The target is an HTH IS408-type domain-containing protein from Actinomycetes: MVRKIQAKLVLRLRAQGLSGRAIARSQGMSRRSVSDVLDAARAVGVGWDDVAGKTDGEVYALLFPGRGERESVYEQPDWARVHRELARVGVTLRILHGEYADGCRRTGKPHMGYDRFCKLYAAYVQKLA

The starting binder is a 119-residue nanobody: EVQLLESGGGLVQPGGSLRLSCAASGRDLSNYAMAWFRQAPGKERELVSEIEDDGDTDYADSVKGRFTISRDNSKNTLYLQMNSLKPEDTAVYYCNAASWSGGRLTQYWGQGTLVTVSS

The predicted pose of the binder on its target:
Amino acid sequence: MVRKIQAKLVLRLRAQGLSGRAIARSQGMSRRSVSDVLDAARAVGVGWDDVAGKTDGEVYALLFPGRGERESVYEQPDWARVHRELARVGVTLRILHGEYADGCRRTGKPHMGYDRFCKLYAAYVQKLA
Amino acid sequence: EVQLLESGGGLVQPGGSLRLSCAASGRDLSNYAMAWFRQAPGKERELVSEIEDDGDTDYADSVKGRFTISRDNSKNTLYLQMNSLKPEDTAVYYCNAASWSGGRLTQYWGQGTLVTVSS
Repeated sequence: MVRKIQAKLVLRLRAQGLSGRAIARSQGMSRRSVSDVLDAARAVGVGWDDVAGKTDGEVYALLFPGRGERESVYEQPDWARVHRELARVGVTLRILHGEYADGCRRTGKPHMGYDRFCKLYAAYVQKLA
Repeated sequence: EVQLLESGGGLVQPGGSLRLSCAASGRDLSNYAMAWFRQAPGKERELVSEIEDDGDTDYADSVKGRFTISRDNSKNTLYLQMNSLKPEDTAVYYCNAASWSGGRLTQYWGQGTLVTVSS
């Protein structure tokens, strides 16, 4: 599995002339994970020069849309659902965090705390604008 | 102008074999990584196999042991030998050539060849 910090690094090393095998060995990645990055880059049409100025998170999102939050330490909330449910009478972010945390506990996955949940929801709403 | 022309697609029964070719013109692609991608109706395009300029190969798990990628630089041609074909292999197969040198991705795509595996 490709981590956020690995996607940009793979593109840099490939541009420097390292083979996929050499990148995998030097970075402790599977050969398949290196290929996943390079194949995503082919599909999007980007090389190192196109991503050099972006953060690791931005590169990862460009190459693997829809994956970013799911590869963090915490299971990501369904932000679209959270946004819709907040419009309902009596529904609060505290309630929705509780439901999210309960879901994570049922699947044995770590969950984020309430403060981080609220911060990330605010970031989601800003992206909608 | 660089062109990649795929051929060898067709209709074949399950268990059968096909050999795809991708003839390149307009540039010597010996120092490019080359690959086969495929896209089935309603699905995202996916990597099937790749061969790097140093000869290193990689395969999607779904085709390992059944498909073999190779290249002939003297003919500027990429090949895919497909054995033990299954209905799930039905797709348009695309040839790709890519160079990552110097930070600039230079790549070319073919127009594709249809492979249908059906009884």

The site is mostly helical and rich in arginine. Target Arg21, Arg31 and Arg32 face the binder's acidic CDR2, while CDR3 lies across target Arg14, Leu38, Ala41, Arg42 and the stretch from Gly45 to Asp49. Numbering runs sequentially along each chain and follows no antibody scheme. All structures and outcomes here come from comparing computed models, and none is measured. Each variant is made from the best design so far, which I call the working design.

## Variant 1: N96R/A98V

In CDR3, Asn96 hydrogen-bonds to target Arg42, and Ala98 rests against the same arginine. My read on N96R/A98V is a large predicted loss in affinity. The binder can no longer be placed reliably. Charge repulsion and crowding near target Arg42 are both plausible causes.

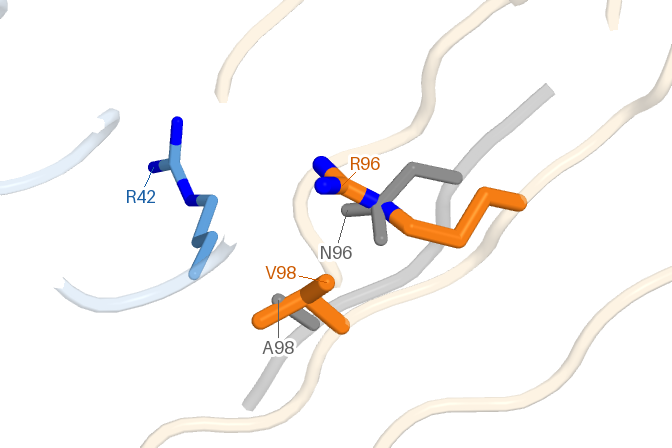
N96R/A98V beside target Arg42, with old side chains gray, new ones orange and target residues blue. Throughout, dashed lines are the polar contacts of just the one model drawn; the text goes by what most predictions agree on, which may be fewer bonds.

## Variant 2: Y59R/S101M

Tyr59 in CDR2 has no consistent partner, and Ser101 in CDR3 grazes target Ala15. When Y59R/S101M is applied, binding is predicted to strengthen, and this becomes the working design. Arg59 makes a backbone hydrogen bond to target Arg32, and Met101 lies against target Gly17. Binder Asp53 also pairs with target Arg14, and binder Gly102 bonds to the backbone of target Ala15. These gains seem to outweigh losses elsewhere, though I cannot credit either edit alone.

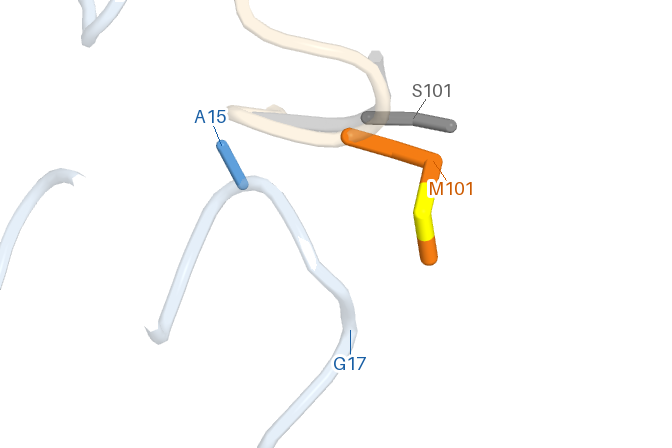
S101M with target Ala15 and Gly17.

## Variant 3: D56A/D58S

In CDR2, Asp56 forms salt bridges with target Arg21 and Arg31, and Asp58 with target Arg32. For D56A/D58S, the computed call is weaker binding than the working design. Both new side chains only brush the target. Removing negative charge from opposite an arginine cluster is the likely cost.

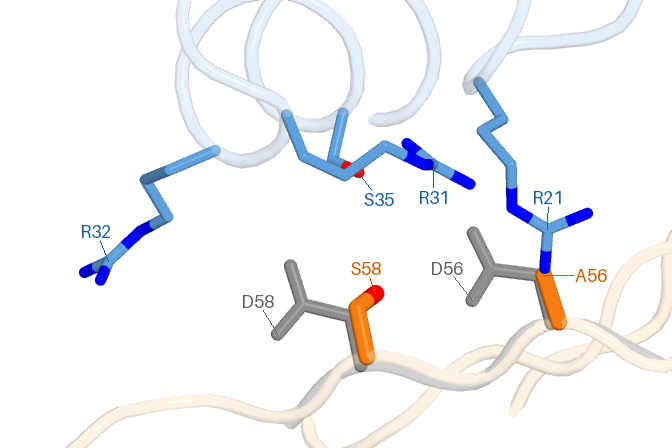
D56A/D58S with target Arg21, Arg31, Arg32 and Ser35.

## Variant 4: W100Y/R104G

Trp100 in CDR3 nestles among target Arg14, Leu38, Ala41 and Arg42, while binder Arg104 hardly reaches target Asp49. The predicted consequence of W100Y/R104G is much weaker binding. Tyr100 still meets target Arg14 and Leu38, bonding to the latter's backbone, but gives up the packing against Ala41 and Arg42. The smaller ring probably covers too little, and the glycine may also loosen the loop.

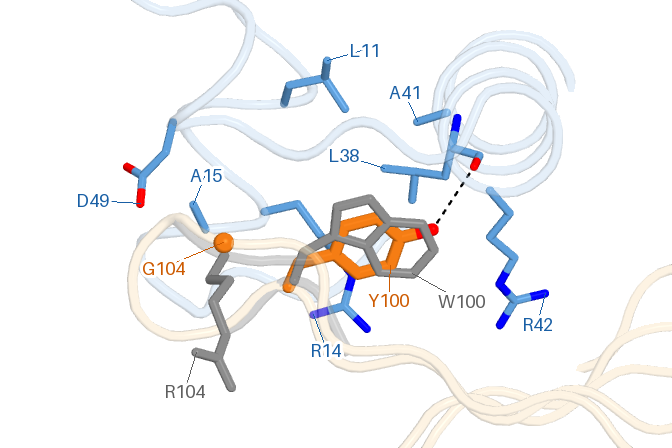
W100Y/R104G with target residues including Arg14, Leu38, Ala41, Arg42 and Asp49.

## Variant 5: A33E/A35W

Both of these CDR1 alanines sit just within reach of target Arg42. Carrying A33E/A35W, the binder is expected to bind about like the working design, so the edits are not kept. Glu33 forms a salt bridge with target Arg14 and Trp35 leans on target Arg42, but that second arginine loses its contacts with binder Glu50 and Ala98. Gains and losses may simply cancel.

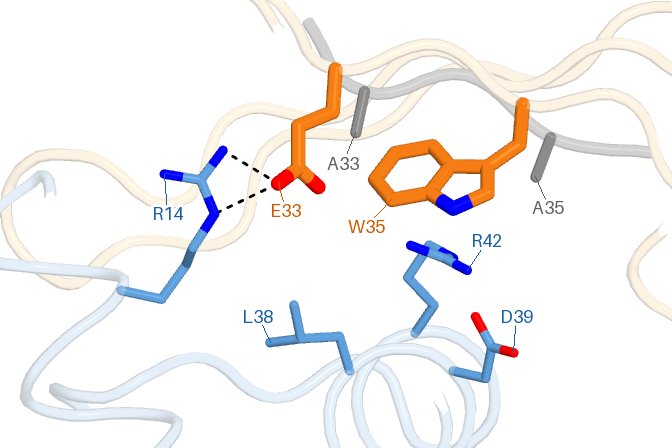
A33E/A35W with target Arg14, Leu38, Asp39 and Arg42.

## Variant 6: G103N

Gly103 in CDR3 bonds backbone to backbone with target Trp48 and Asp49. I read G103N as a probable loss in modelled affinity. Asn103 holds only target Asp49, and neighbouring binder Gly102 lets go of target Ala15. Glycine's conformational freedom may be what allows this turn to fit.

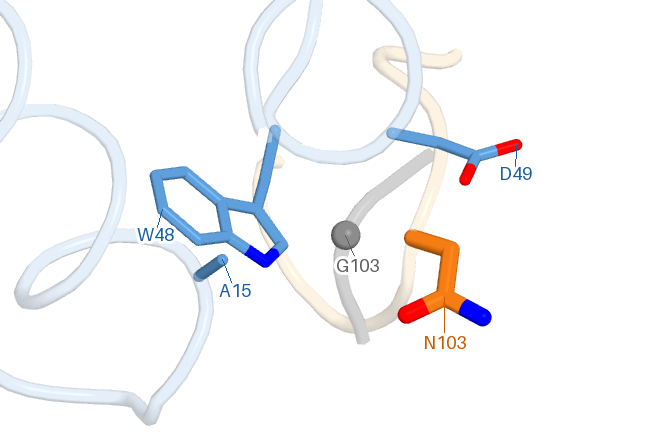
G103N with target Ala15, Trp48 and Asp49.

## Variant 7: A98L

Binder Ala98 sits against target Arg42. When A98L is applied, binding is predicted to weaken sharply. Leu98 still touches that arginine, while binder Glu50 loses its hydrogen bond to target Ser35. I suspect crowding, but the contacts do not explain so large a drop.

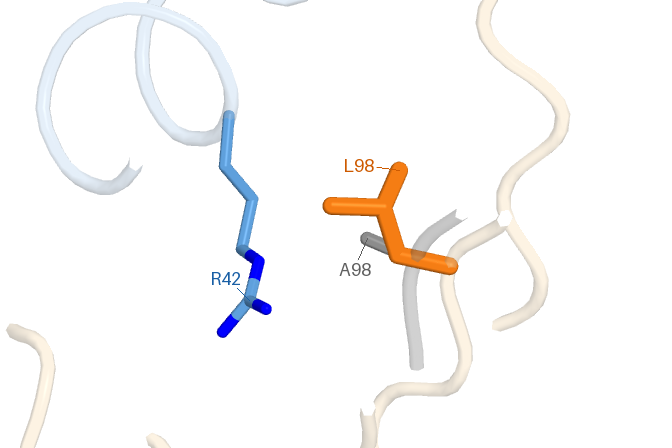
A98L against target Arg42.

## Variant 8: D58L

Binder Asp58 pairs with target Arg32. For D58L, the computed call is essentially unchanged binding, and the aspartate stays. Leu58 lies along target Arg31 and Arg32, and binder Glu50 regains a salt bridge with target Arg31. These contacts apparently make up for the lost pair, which hints that losing binder Asp56 mattered more in variant 3.

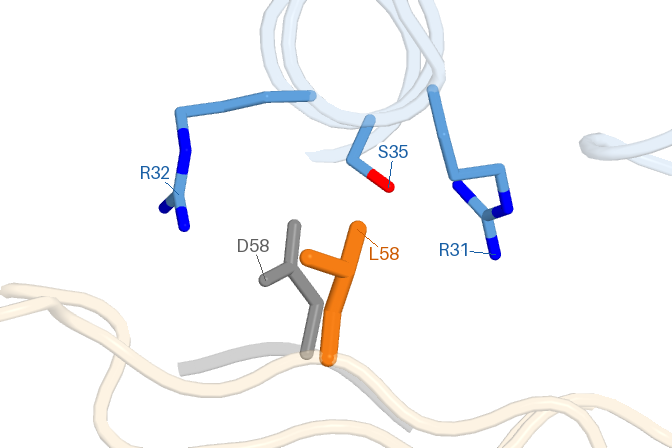
D58L with target Arg31, Arg32 and Ser35.

## Variant 9: D58L/W100Y

Binder Asp58 bridges to target Arg32, and binder Trp100 spans target Arg14, Leu38, Ala41 and Arg42. The expected consequence of D58L/W100Y is weakened binding. Leu58 makes only glancing contact here. Tyr100 hydrogen-bonds to target Arg42 and the Leu38 backbone, but again packs less widely. Since D58L alone is neutral, the tyrosine is the likely cause, its polar bonds failing to replace the indole's broad surface.

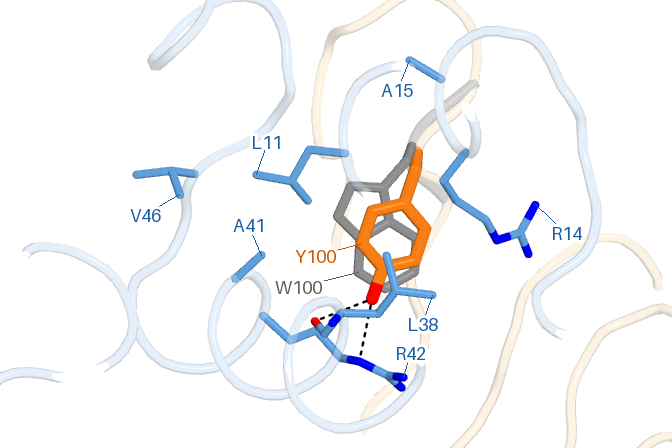
W100Y with target residues including Arg14, Leu38, Ala41 and Arg42.

## Variant 10: A35S/G102M

Binder Ala35 grazes target Arg42, and binder Gly102 shares a backbone hydrogen bond with target Ala15. Carrying A35S/G102M, the binder is predicted to bind worse than the working design. The new serine bonds to target Arg42, but Met102 loses the backbone bond and binder Met101 comes off target Gly17. Perhaps the turn cannot accommodate the added side chain, although neither edit is tested alone.

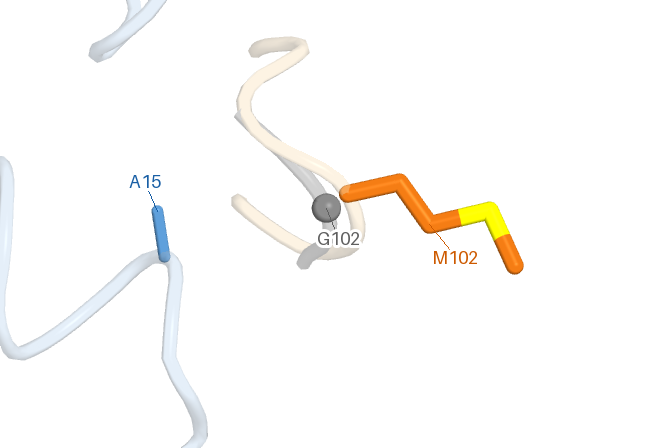
G102M beside target Ala15.

## Variant 11: A33D

Ala33 in CDR1 has only marginal contact with target Arg42. My read on A33D is a predicted gain in affinity, and it joins the working design. Asp33 forms a salt bridge with target Arg14 and a backbone hydrogen bond to target Arg42, while binder Trp100 picks up target Leu11. An acid plausibly suits this basic spot. Glutamate makes the same bridge in variant 5, where the accompanying tryptophan may mask any benefit.

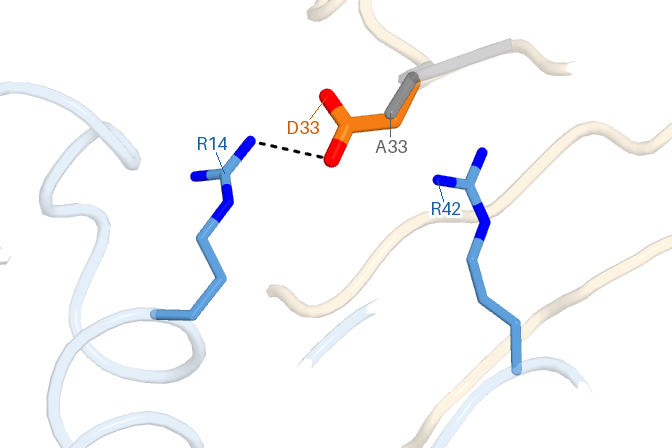
A33D with target Arg14 and Arg42.

## Variant 12: G103A/L105Y

In CDR3, Gly103 bonds to the backbone of target Trp48 and Asp49, and Leu105 covers target Gly45 and Val46. When G103A/L105Y is applied, the modelled grip on the target weakens greatly. The binder docks differently, with Ala103 bonding through its backbone to target Arg12 and Tyr105 against target Ile5 and Leu9. The bulkier pair probably no longer fits the original site.

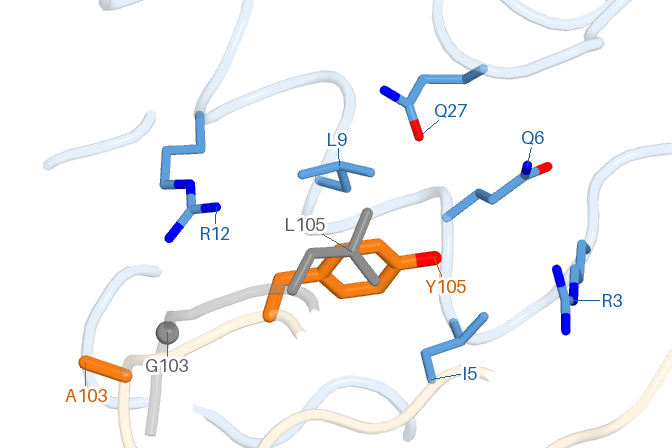
G103A/L105Y, with the old binder laid onto the new pose, near target residues including Ile5, Leu9 and Arg12.

## Variant 13: L105P

Binder Leu105 rests on the target loop at Gly45 and Val46. For L105P, the computed call is far weaker binding. No dependable complex emerges, so there are no contacts to inspect. Proline restricts the backbone and removes its amide hydrogen, which could distort CDR3.

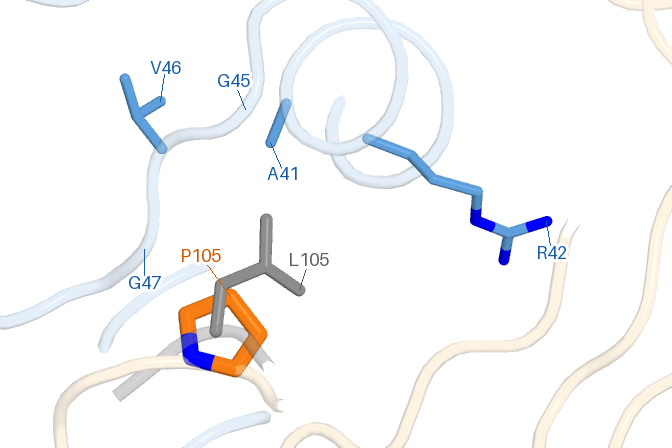
L105P with target Ala41, Arg42, Gly45, Val46 and Gly47.

## Variant 14: D33L/L105Q

Binder Asp33 engages target Arg14 and Arg42, and binder Leu105 covers target Gly45 and Val46. The predicted consequence of D33L/L105Q is strengthened binding, and both edits are carried forward. Leu33 only skims the arginines, while Gln105 extends the loop contact to target Gly47. Binder Trp100 gains a hydrogen bond to the backbone of target Val46, and binder Asp54 a salt bridge with target Arg21, though binder Leu47, Glu50 and Glu52 lose contacts. A better fit along the loop may outweigh the loss of the Asp33 bridge, but the edits cannot be separated.

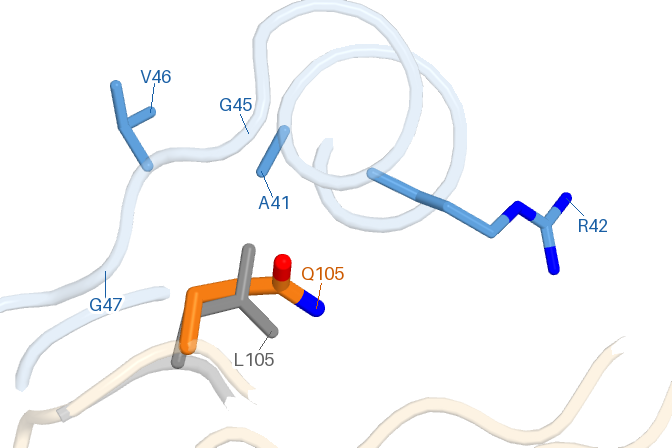
L105Q with target Ala41, Arg42, Gly45, Val46 and Gly47.

## Variant 15: D53K/N96R

Asp53 in CDR2 now only brushes target Arg14 and Ser19, as binder Asn96 does target Arg42. Carrying D53K/N96R, the binder is expected to bind far worse than the working design. Its placement becomes uncertain. Both edits bring positive charge close to target arginines, so repulsion is a reasonable guess.

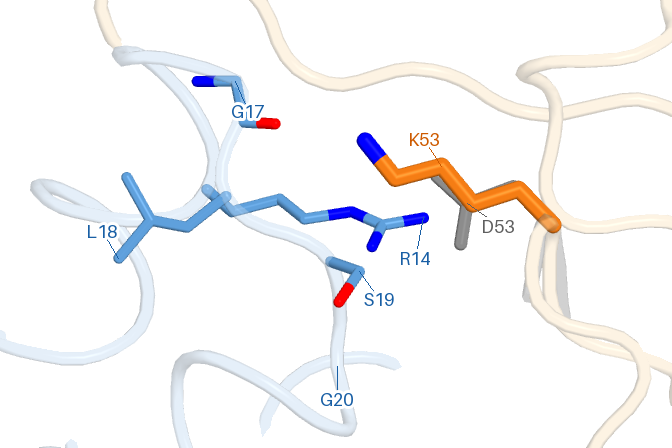
D53K, laid onto the earlier design's pose, with target Arg14 and Gly17 through Gly20.

## Variant 16: D54Q/R104Y

Asp54 in CDR2 sits against target Ser19 and pairs with target Arg21, while binder Arg104 grazes target Asp49. I read D54Q/R104Y as a large loss in predicted affinity. No convincing binding arrangement remains. Neutral glutamine cannot keep the salt bridge, but position 104 may matter too, since both variants that replace its arginine fare very poorly.

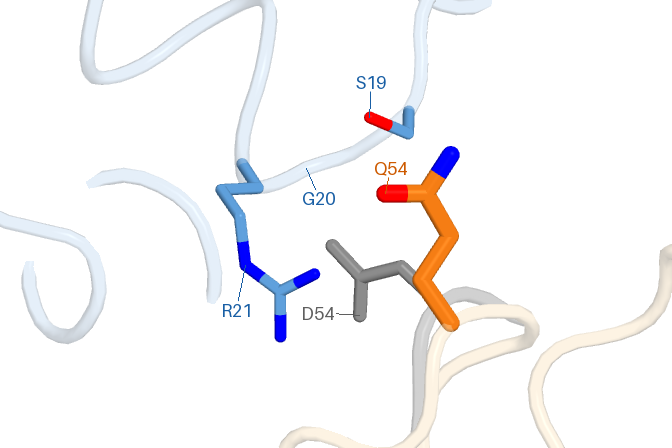
D54Q, laid onto the earlier design's pose, with target Ser19, Gly20 and Arg21.

## Variant 17: N96H

Binder Asn96 lies at the edge of contact with target Arg42. When N96H is applied, binding is expected to weaken severely. His96 presses on that arginine and the binder shifts, separating its Ala98 from target Arg42, its Asp56 from target Arg21 and its Gln105 from target Gly47. Taken with the N96R variants, this suggests there is little room here.

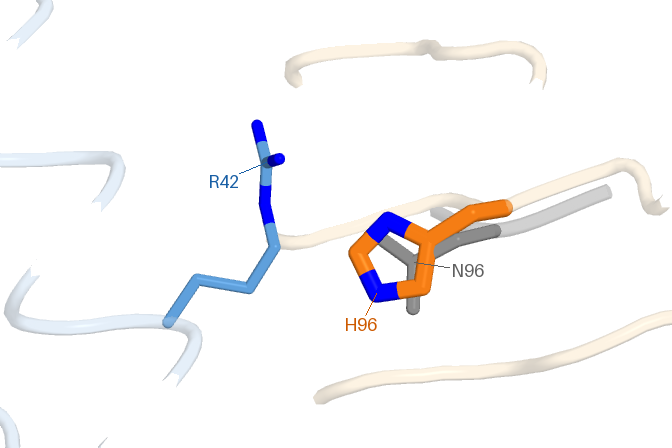
N96H beside target Arg42.

## Variant 18: D56E/A98L

Binder Asp56 bridges target Arg21 and Arg31, and binder Ala98 abuts target Arg42. For D56E/A98L, the computed call is much weaker binding than the working design. The binder finds no well-defined position. A98L is already very costly alone and could account for this, so the effect of the longer acid remains open.

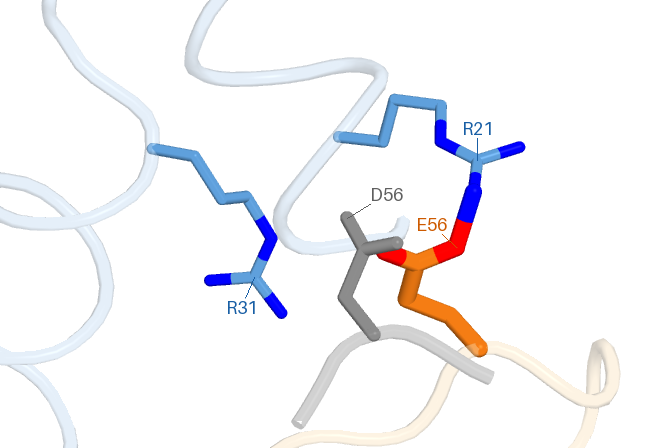
D56E with target Arg21 and Arg31.

## The resulting design

The best design overall is variant 14, which differs from the start by A33L/Y59R/S101M/L105Q. It is predicted to bind far better than the start, with a confidently modelled interface.

Its sequence is: EVQLLESGGGLVQPGGSLRLSCAASGRDLSNYLMAWFRQAPGKERELVSEIEDDGDTDRADSVKGRFTISRDNSKNTLYLQMNSLKPEDTAVYYCNAASWMGGRQTQYWGQGTLVTVSS

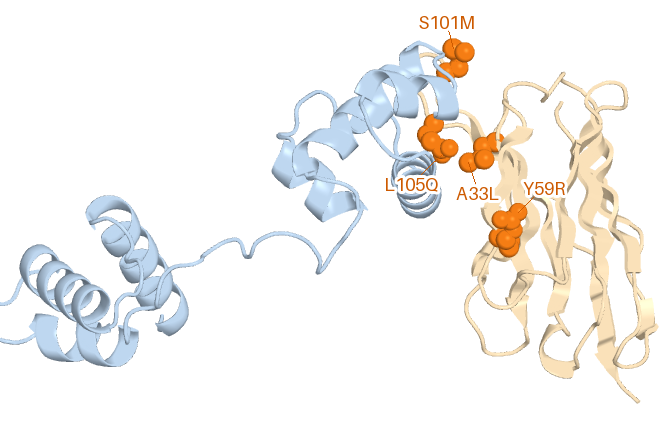
The whole final complex, with the target pale blue, the binder pale orange and side chains that differ from the start as orange spheres.

## What this target wants

The predictions favor an interface built around CDR3. Binder position 100 wants the broad ring of tryptophan over target Arg14, Leu38, Ala41 and Arg42, and tyrosine appears too small. Target Arg42 is also surrounded by binder Phe37, Glu50, Ala98 and Gln107. The models prefer compact alanine at binder position 98 and asparagine at 96, and every variant that enlarges either fares much worse.

Binder Gly102 and Gly103 supply backbone bonds to target Ala15, Trp48 and Asp49, and seem best left as glycine. Beside them, the favored design lays Met101 on target Gly17 and Gln105 along target Gly45 to Gly47, although each arrives with a partner edit.

In CDR2, the predictions favor acids facing the target's arginines, with Asp54 opposite target Arg21 and Asp56 opposite target Arg21 and Arg31. Not every salt bridge is needed: binder position 58 tolerates leucine, and position 33 gains from aspartate yet holds leucine in the best design. The changes to avoid, as modelled, are positive charge at binder positions 53 and 96, bulk at 96 or 98, side chains on the paired glycines, and proline at 105.